The target was an acyltransferase from Vibrio.

Target sequence: MRELKINISKFAFSVLLRYWKIIYYSYRCKYNIHRTFKFNGTNIILYGDGEINIGQGTYLGSYSSIQAVKGYKITIGKGCQLAQGVRIYSCSNVPDSNFCVEIRTKSDDVYIDDYSWIGANVFIGPGVKIGRNSVVGANSVVTCDIPDNQIWGGVPARLIRTKKT

Starting minibinder sequence: SFSDAELLSVGSSPEEIRAKIAYFKKEFEKYANDIEMQRKLAMIMFFVLALNEMSDDDFEELAKTYFKSLKNVERLSQ

This is the structural model for those sequences.
């Protein structure tokens, strides 16, 4: 009886995993995703009518999301390491809006160059360009460009140091 | 040929999975302009994908046909 209940639970979990596998195939049909890119977990959400371009050998962890609104694109290079809970958005409300009158929005492209490591739960806002071989520490909020070969972190993210080659 | 119940069986062998895939590809093409048949095929293929373990190659092959059926439903509904 106990082994049967465990087997039923394993079957239900495998159905959940296959559900996400079906969803991920739909992303490959809609967006420009290299065949070697890995959806490295469950609950990864890609959405919007813009372009999403992801290069060879990159992976993205569970509970991450990428939003590309119409007319804009998110580009992620090759060999990138994107951890769980990463948020990459092409559109945001403008903080200086008078929300009593109107909600203004800002949309722009996002670019993450090759071989960059984006830590868990990082937020990357519209218009951000992250340079090649750079690192963003976990739980950071990236609102400005990050040059090549640098380590950044914090809220908002700031330079910690340049990488040593 | 397959009944609906046979298509939805759980625990199919790899050979049975490949036979089901061939059946879906044939029926998809045969009924390419029949919206009700495309809807039925898409529904059954979704459950086959979700309820059965299969190789990555078989999954991709069946998923491709599944999403083609969804596109045909959209096209035929216009």
């Amino acid at each position: 009886m106990r082994e049967l209940k465990i087997n039923i639970s394993k079957f239900a979990f495998s159905v959940l995993l296959r559900y996400w596998k079906i969803i991920y195939y739909s992303y490959r049909c809609k967006y420009n995703i290299h065949r070697t890119f890995k959806f490295n977990g469950t609950n990864i959400i890609l959405y919007g009518d813009g372009e999403i371009n992801i290069g060879q050998g990159t992976y993205l962890g569970s509970y991450s999301s990428i939003q590309a609104v119409k007319g804009y694109k998110i580009t992620i290079g090759k060999g990138c390491q994107l951890a769980q809970g990463v948020r990459i958005y092409s559109c945001s409300n403008v903080p200086d809006s008078n929300f009593c009158v109107e909600i203004r929005t800002k949309s722009d492209d996002v670019y993450i160059d090759d071989y960059s490591w984006i830590g868990a739960n990082v937020f990357i806002g519209p218009g951000v360009k992250i340079g090649r071989n750079s690192v963003v520490g976990a739980n950071s909020v990236v609102t400005c460009d990050i040059p090549d070969n640098q380590i950044w972190g914090g809220v908002p993210a700031r330079l910690i140091r340049t990488k040593k080659t | 040929s397959f009944s609906d119940a046979e298509l939805l069986s759980v625990g199919s062998s790899p050979e049975e999975i490949r036979a089901k895939i061939a059946y879906f590809k044939k029926e998809f093409e045969k009924y390419a302009n029949d919206i009700e048949m495309q809807r039925k095929l898409a529904m059954i293929m979704f459950f086959v994908l979700a309820l059965n373990e299969m190789s990555d190659d078989d999954f991709e092959e069946l998923a491709k046909t599944y999403f083609k059926s969804l596109k045909n439903v959209e096209r035929l509904s216009q």

All complexes described here were modeled, and every binding outcome is a prediction drawn from them rather than a measurement.

## Round 1: F46->D

F46->D was predicted to be very harmful and was dropped. In the starting design, F46 on the binder's third helix lay against target I22; with aspartate, the complex could not be modeled reliably. A short, charged side chain is probably a poor partner for isoleucine's hydrocarbon surface.

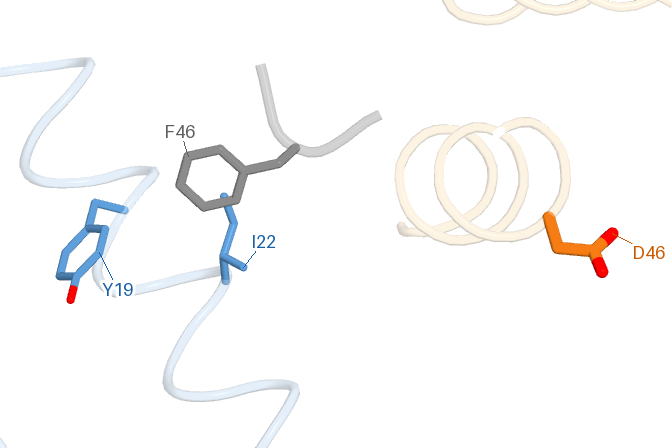
F46->D overlaid on the earlier pose, with the old side chain in gray, the new one in orange, and target Y19 and I22 in blue. Only one of the repeated predictions is pictured each time, with dashes for its possible hydrogen bonds; the text counts only contacts that most of the models share.

## Round 2: L49->E

L49->E underperformed badly in silico, leaving the starting design as the running best. Binder L49, one helical turn from F46, also touched target I22, and the glutamate variant found no dependable binding position. Burying a carboxylate against a nonpolar residue was the likely cost.

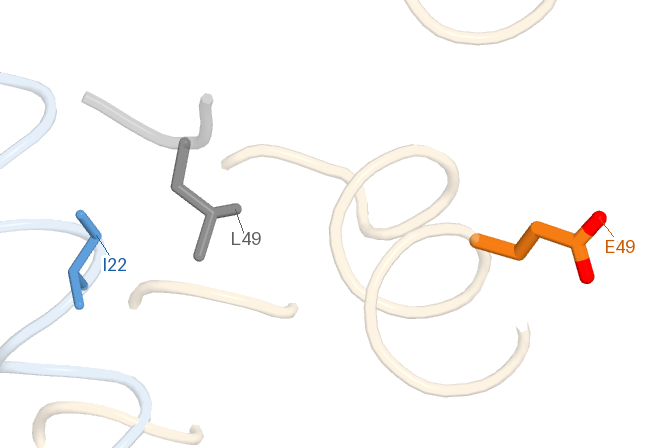
L49->E superimposed on the earlier pose, beside target I22.

## Round 3: S12->N/R18->K/F24->L

The binder mutations S12->N/R18->K/F24->L were predicted to be beneficial, and the variant became the running best. Position 12 sat in a loop and the other two in the second helix, and none touched the target consistently before or after. The contacts therefore did not explain the gain, and no single mutation could be credited.

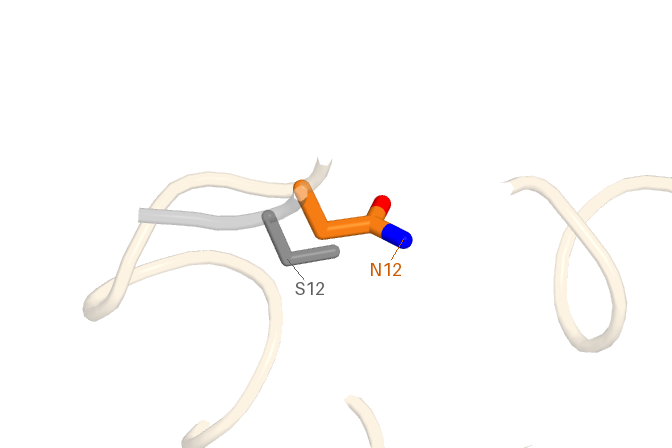
Binder S12->N, with no target residue near enough to draw.

## Round 4: E53->S/F59->W/F67->Y

E53->S/F59->W/F67->Y was predicted to diminish binding and was not kept. Loop position 53 only grazed target R18 with either side chain. On the fourth helix, W59 kept the phenylalanine's contacts with target K21 and I22 and added Y25. F67 had covered target I22, Y25 and S26, whereas Y67 met S26 and C29.

Binder D56 also lost its salt bridge to target K21, and binder N52 its backbone hydrogen bond to target R18. The larger rings may have shifted the helix, although the mutations' effects could not be separated.

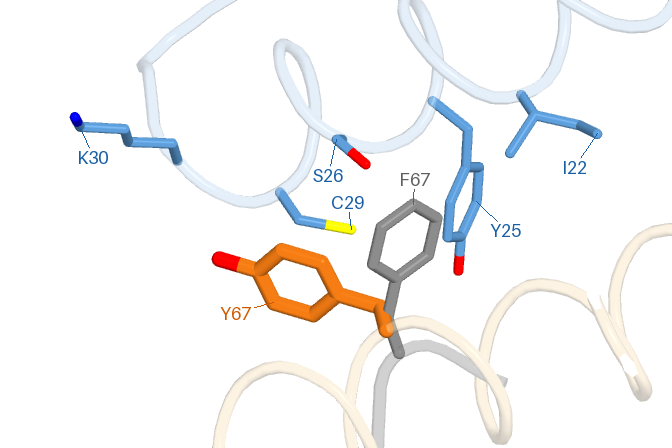
F67->Y among target I22, Y25, S26, C29 and K30.

## Round 5: F46->Y

By the model, F46->Y made the binder far less likely to bind, and it was discarded. F46 touched target Y19 and I22 in the running best, but tyrosine retained only I22. The added hydroxyl may have been too polar or bulky for this spot.

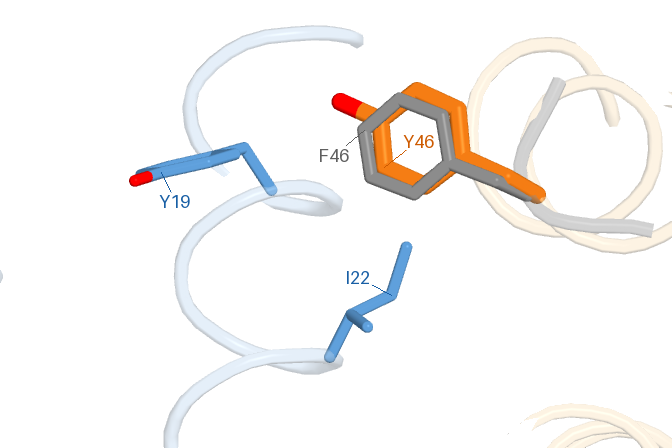
F46->Y next to target Y19 and I22.

## Round 6: L51->Y

L51->Y was predicted to be strongly deleterious, so leucine stayed. From the end of the third helix, L51 had brushed target F11, V15 and R18; with tyrosine, the binder's placement became uncertain. Such light contact evidently did not guarantee room for an aromatic ring.

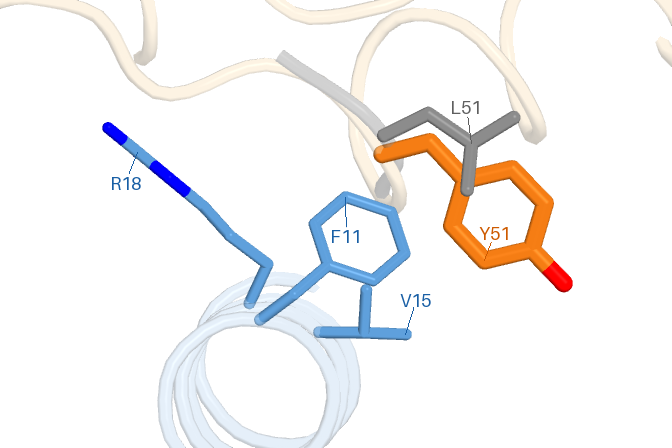
L51->Y near target F11, V15 and R18.

## Round 7: N52->R/F59->Y/Y66->Q

N52->R/F59->Y/Y66->Q underperformed the running best by a wide margin in silico and was set aside. Binder N52 had made a backbone hydrogen bond to target R18, F59 had rested against K21 and I22, and Y66 had skimmed I22. The variant yielded no trustworthy complex. Charge repulsion near target R18 or extra polarity around I22 could have been responsible.

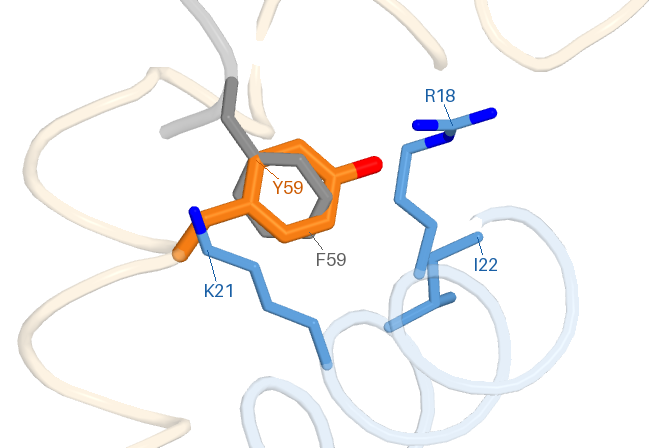
F59->Y overlaid on the earlier pose, with target R18, K21 and I22.

## Round 8: E53->P

E53->P was predicted to be helpful and was carried forward. Like glutamate, proline made only glancing contact with target R18, and the backbone hydrogen bond from binder N52 to that arginine disappeared. With no contact gained, one possible explanation was that proline's ring stiffened the loop in a favorable shape.

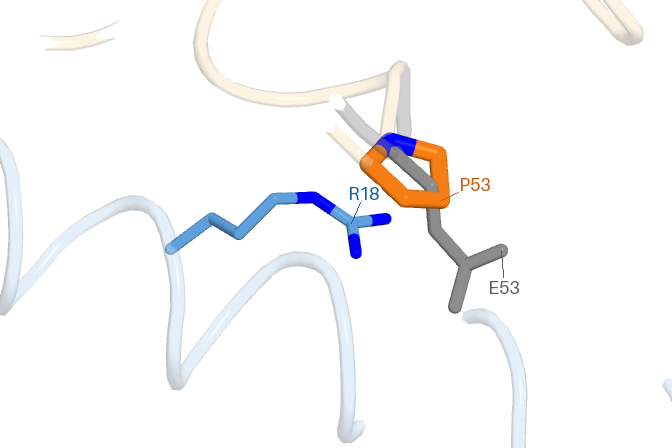
E53->P beside target R18.

## Round 9: F46->L

F46->L was predicted to diminish binding sharply and was not adopted. Phenylalanine had spanned target Y19 and I22, while the leucine variant could not be positioned with any certainty. Together with the aspartate and tyrosine results, this suggested that the site needed a flat, nonpolar ring, and that hydrophobicity alone was insufficient.

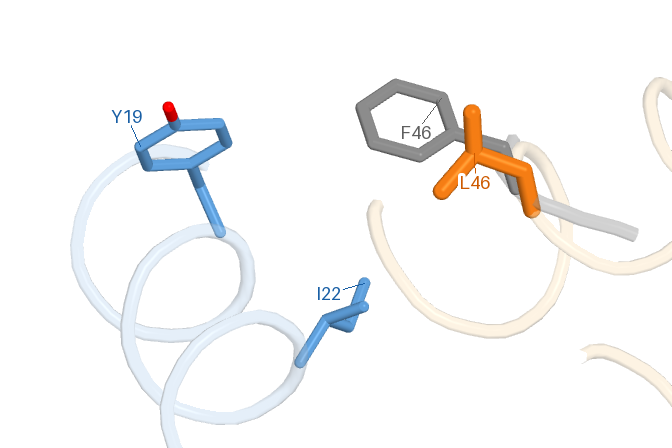
F46->L with target Y19 and I22.

## Round 10: A50->L

A50->L outperformed the running best in silico and replaced it. Alanine, on the third helix, had offered only a backbone hydrogen bond to target R18. Leucine preserved that bond and nestled against target V15, Y19 and I22, while binder P53 settled more fully onto R18. The longer side chain probably filled a hydrophobic space that a methyl group had left open.

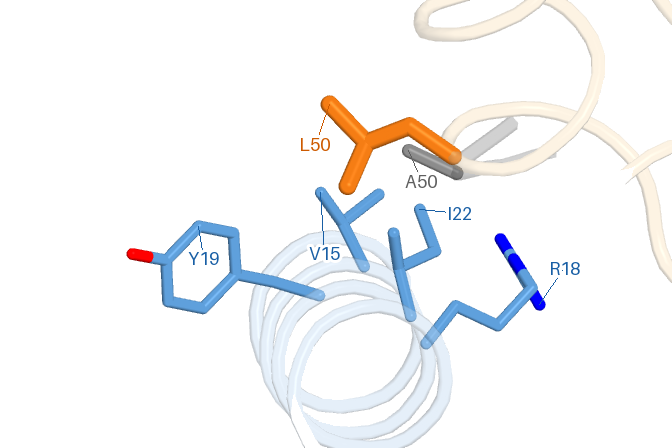
A50->L among target V15, R18, Y19 and I22.

## Round 11: L49->K/L50->R/P53->K

L49->K/L50->R/P53->K was predicted to be severely harmful and went no further. The two leucines had together covered target V15, Y19 and I22, and the proline had leaned on R18. No credible binding mode remained after the change. Placing positive charges on a nonpolar patch bordered by target R18 and K21 likely combined burial costs with repulsion.

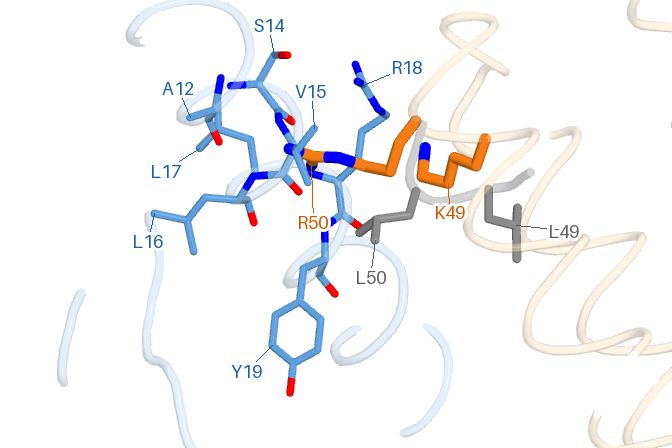
L50->R and L49->K superimposed on the earlier pose, near target residues including V15, R18 and Y19.

## Round 12: L49->Y

The model made binding much less likely with L49->Y, and leucine was retained. Tyrosine kept the contact with target I22 and added both hydrogen bonding and side-chain contact with R18. Binder L50 also gained contact with target R18, and binder Y66 with I22, but F46 and L50 both came off I22. The new interactions apparently did not make up for disturbing the fit around that isoleucine.

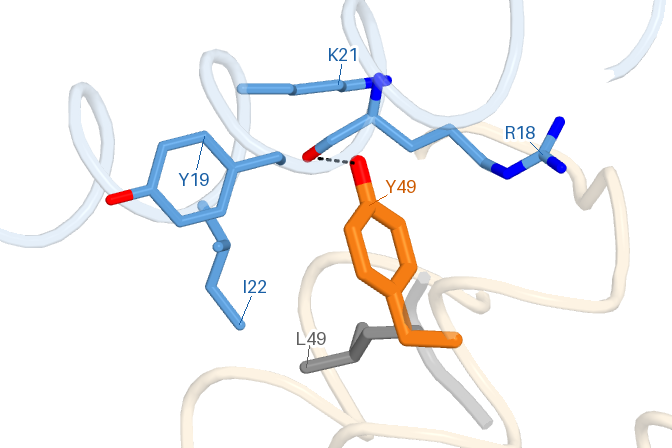
L49->Y with target R18, Y19, K21 and I22.

## Round 13: I44->R

I44->R was predicted to be neutral, and the running best stood. Neither residue at this third-helix position engaged the target consistently, which may be why a charge was tolerated. Elsewhere, binder E60 gained contact with target Y25 and binder L50 lost I22, with little net effect.

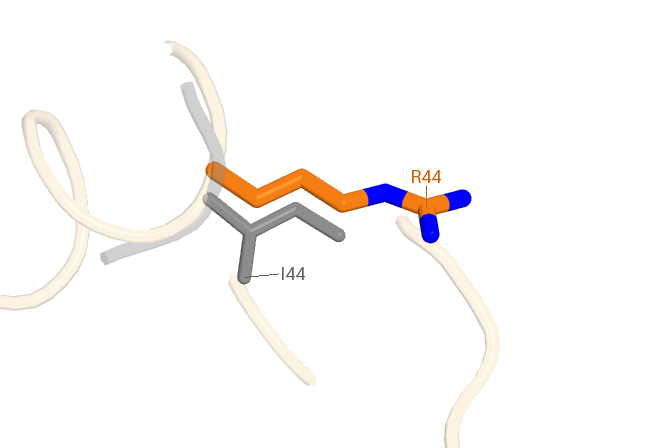
Binder I44->R, with no target residue close enough to show.

## Round 14: L50->W

A large drop in binding was predicted for L50->W, which was not carried forward. Tryptophan kept leucine's contacts with target V15 and Y19 and the backbone bond to R18. It added a hydrogen bond to the V15 backbone but no longer touched I22. The space that leucine filled better than alanine seemed poorly shaped for a broad double ring.

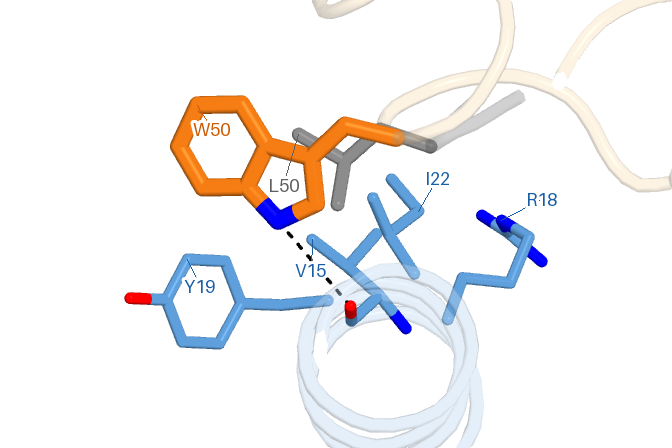
L50->W among target V15, R18, Y19 and I22.

## Round 15: E60->D

E60->D was predicted to be harmless but brought no clear gain, so glutamate remained. Both acids, on the fourth helix, made only faint contact with target Y25. Shortening a peripheral side chain while keeping its charge presumably changed little.

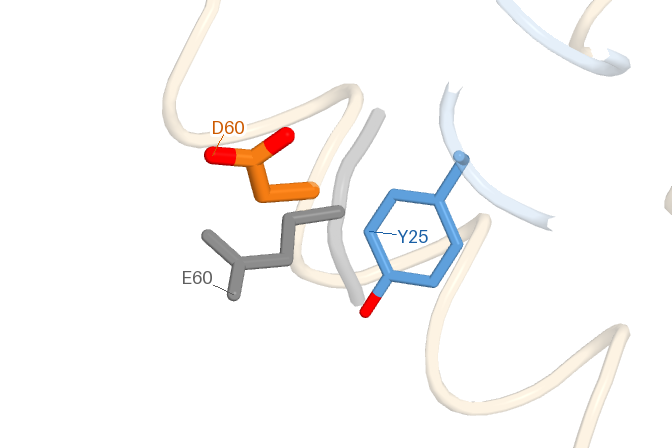
E60->D beside target Y25.

## Round 16: F46->L/L51->F/K64->I

F46->L/L51->F/K64->I heavily underperformed in silico and was dropped. Light contacts became firmer for F51, against target F11 and V15, and for I64 on the fourth helix, against target Y25. L46, however, scarcely reached target I22. Because F46->L alone had been predicted to be very harmful, it was a likely contributor; the other mutations were never tried separately.

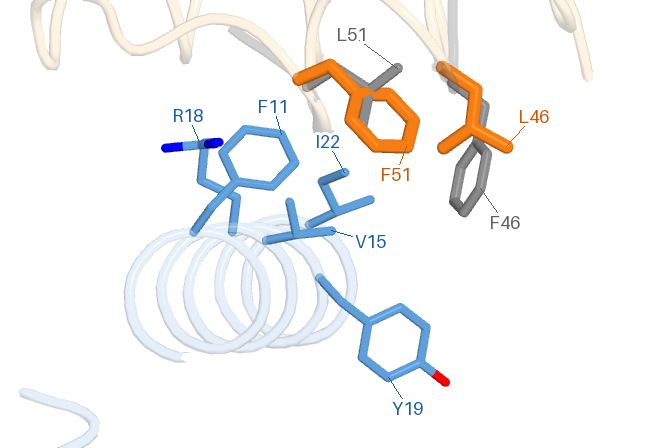
L51->F and F46->L with target F11, V15, R18, Y19 and I22.

## The best design

The best design overall came from round 10 and carried S12->N/R18->K/F24->L/A50->L/E53->P. It was predicted to bind far better than the starting design, and its interface was modeled with confidence.

Final sequence: SFSDAELLSVGNSPEEIKAKIAYLKKEFEKYANDIEMQRKLAMIMFFVLLLNPMSDDDFEELAKTYFKSLKNVERLSQ

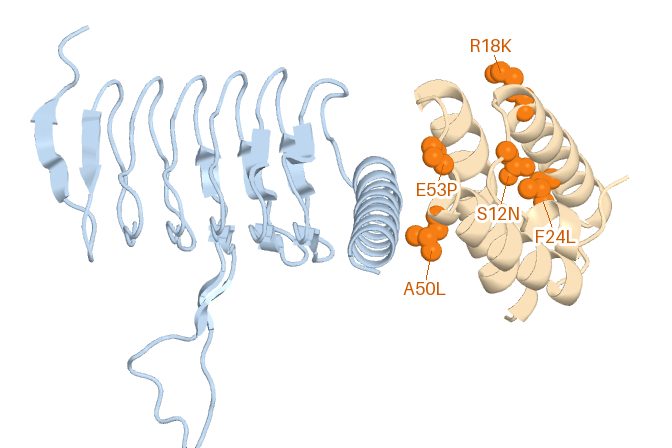
The final complex, with the target in pale blue, the binder in pale orange, and side chains that differ from the start as orange spheres.

## What the target wants

The predictions favored a close, nonpolar fit around target I22, supplied by binder F46, L49, L50, F59 and F67. Phenylalanine was preferred at 46 and leucine at 49. At 50, leucine beat both alanine and tryptophan, reaching target V15 and Y19 as well while keeping a backbone hydrogen bond to R18.

Around this center, the favored design placed P53 against target R18, paired D56 with target K21 in a salt bridge, and laid A63 and F67 along target Y25, with F67 extending to S26. The preferences at 59 and 67 were less certain because those positions changed only in combination, and 56 and 63 were never varied.

The predictions argued against charges on the hydrophobic patch, tyrosine at 46, 49 or 51, and trading contact with target I22 for extra hydrogen bonds. The substitutions tried at binder positions 44 and 60, outside the central contacts, made little predicted difference.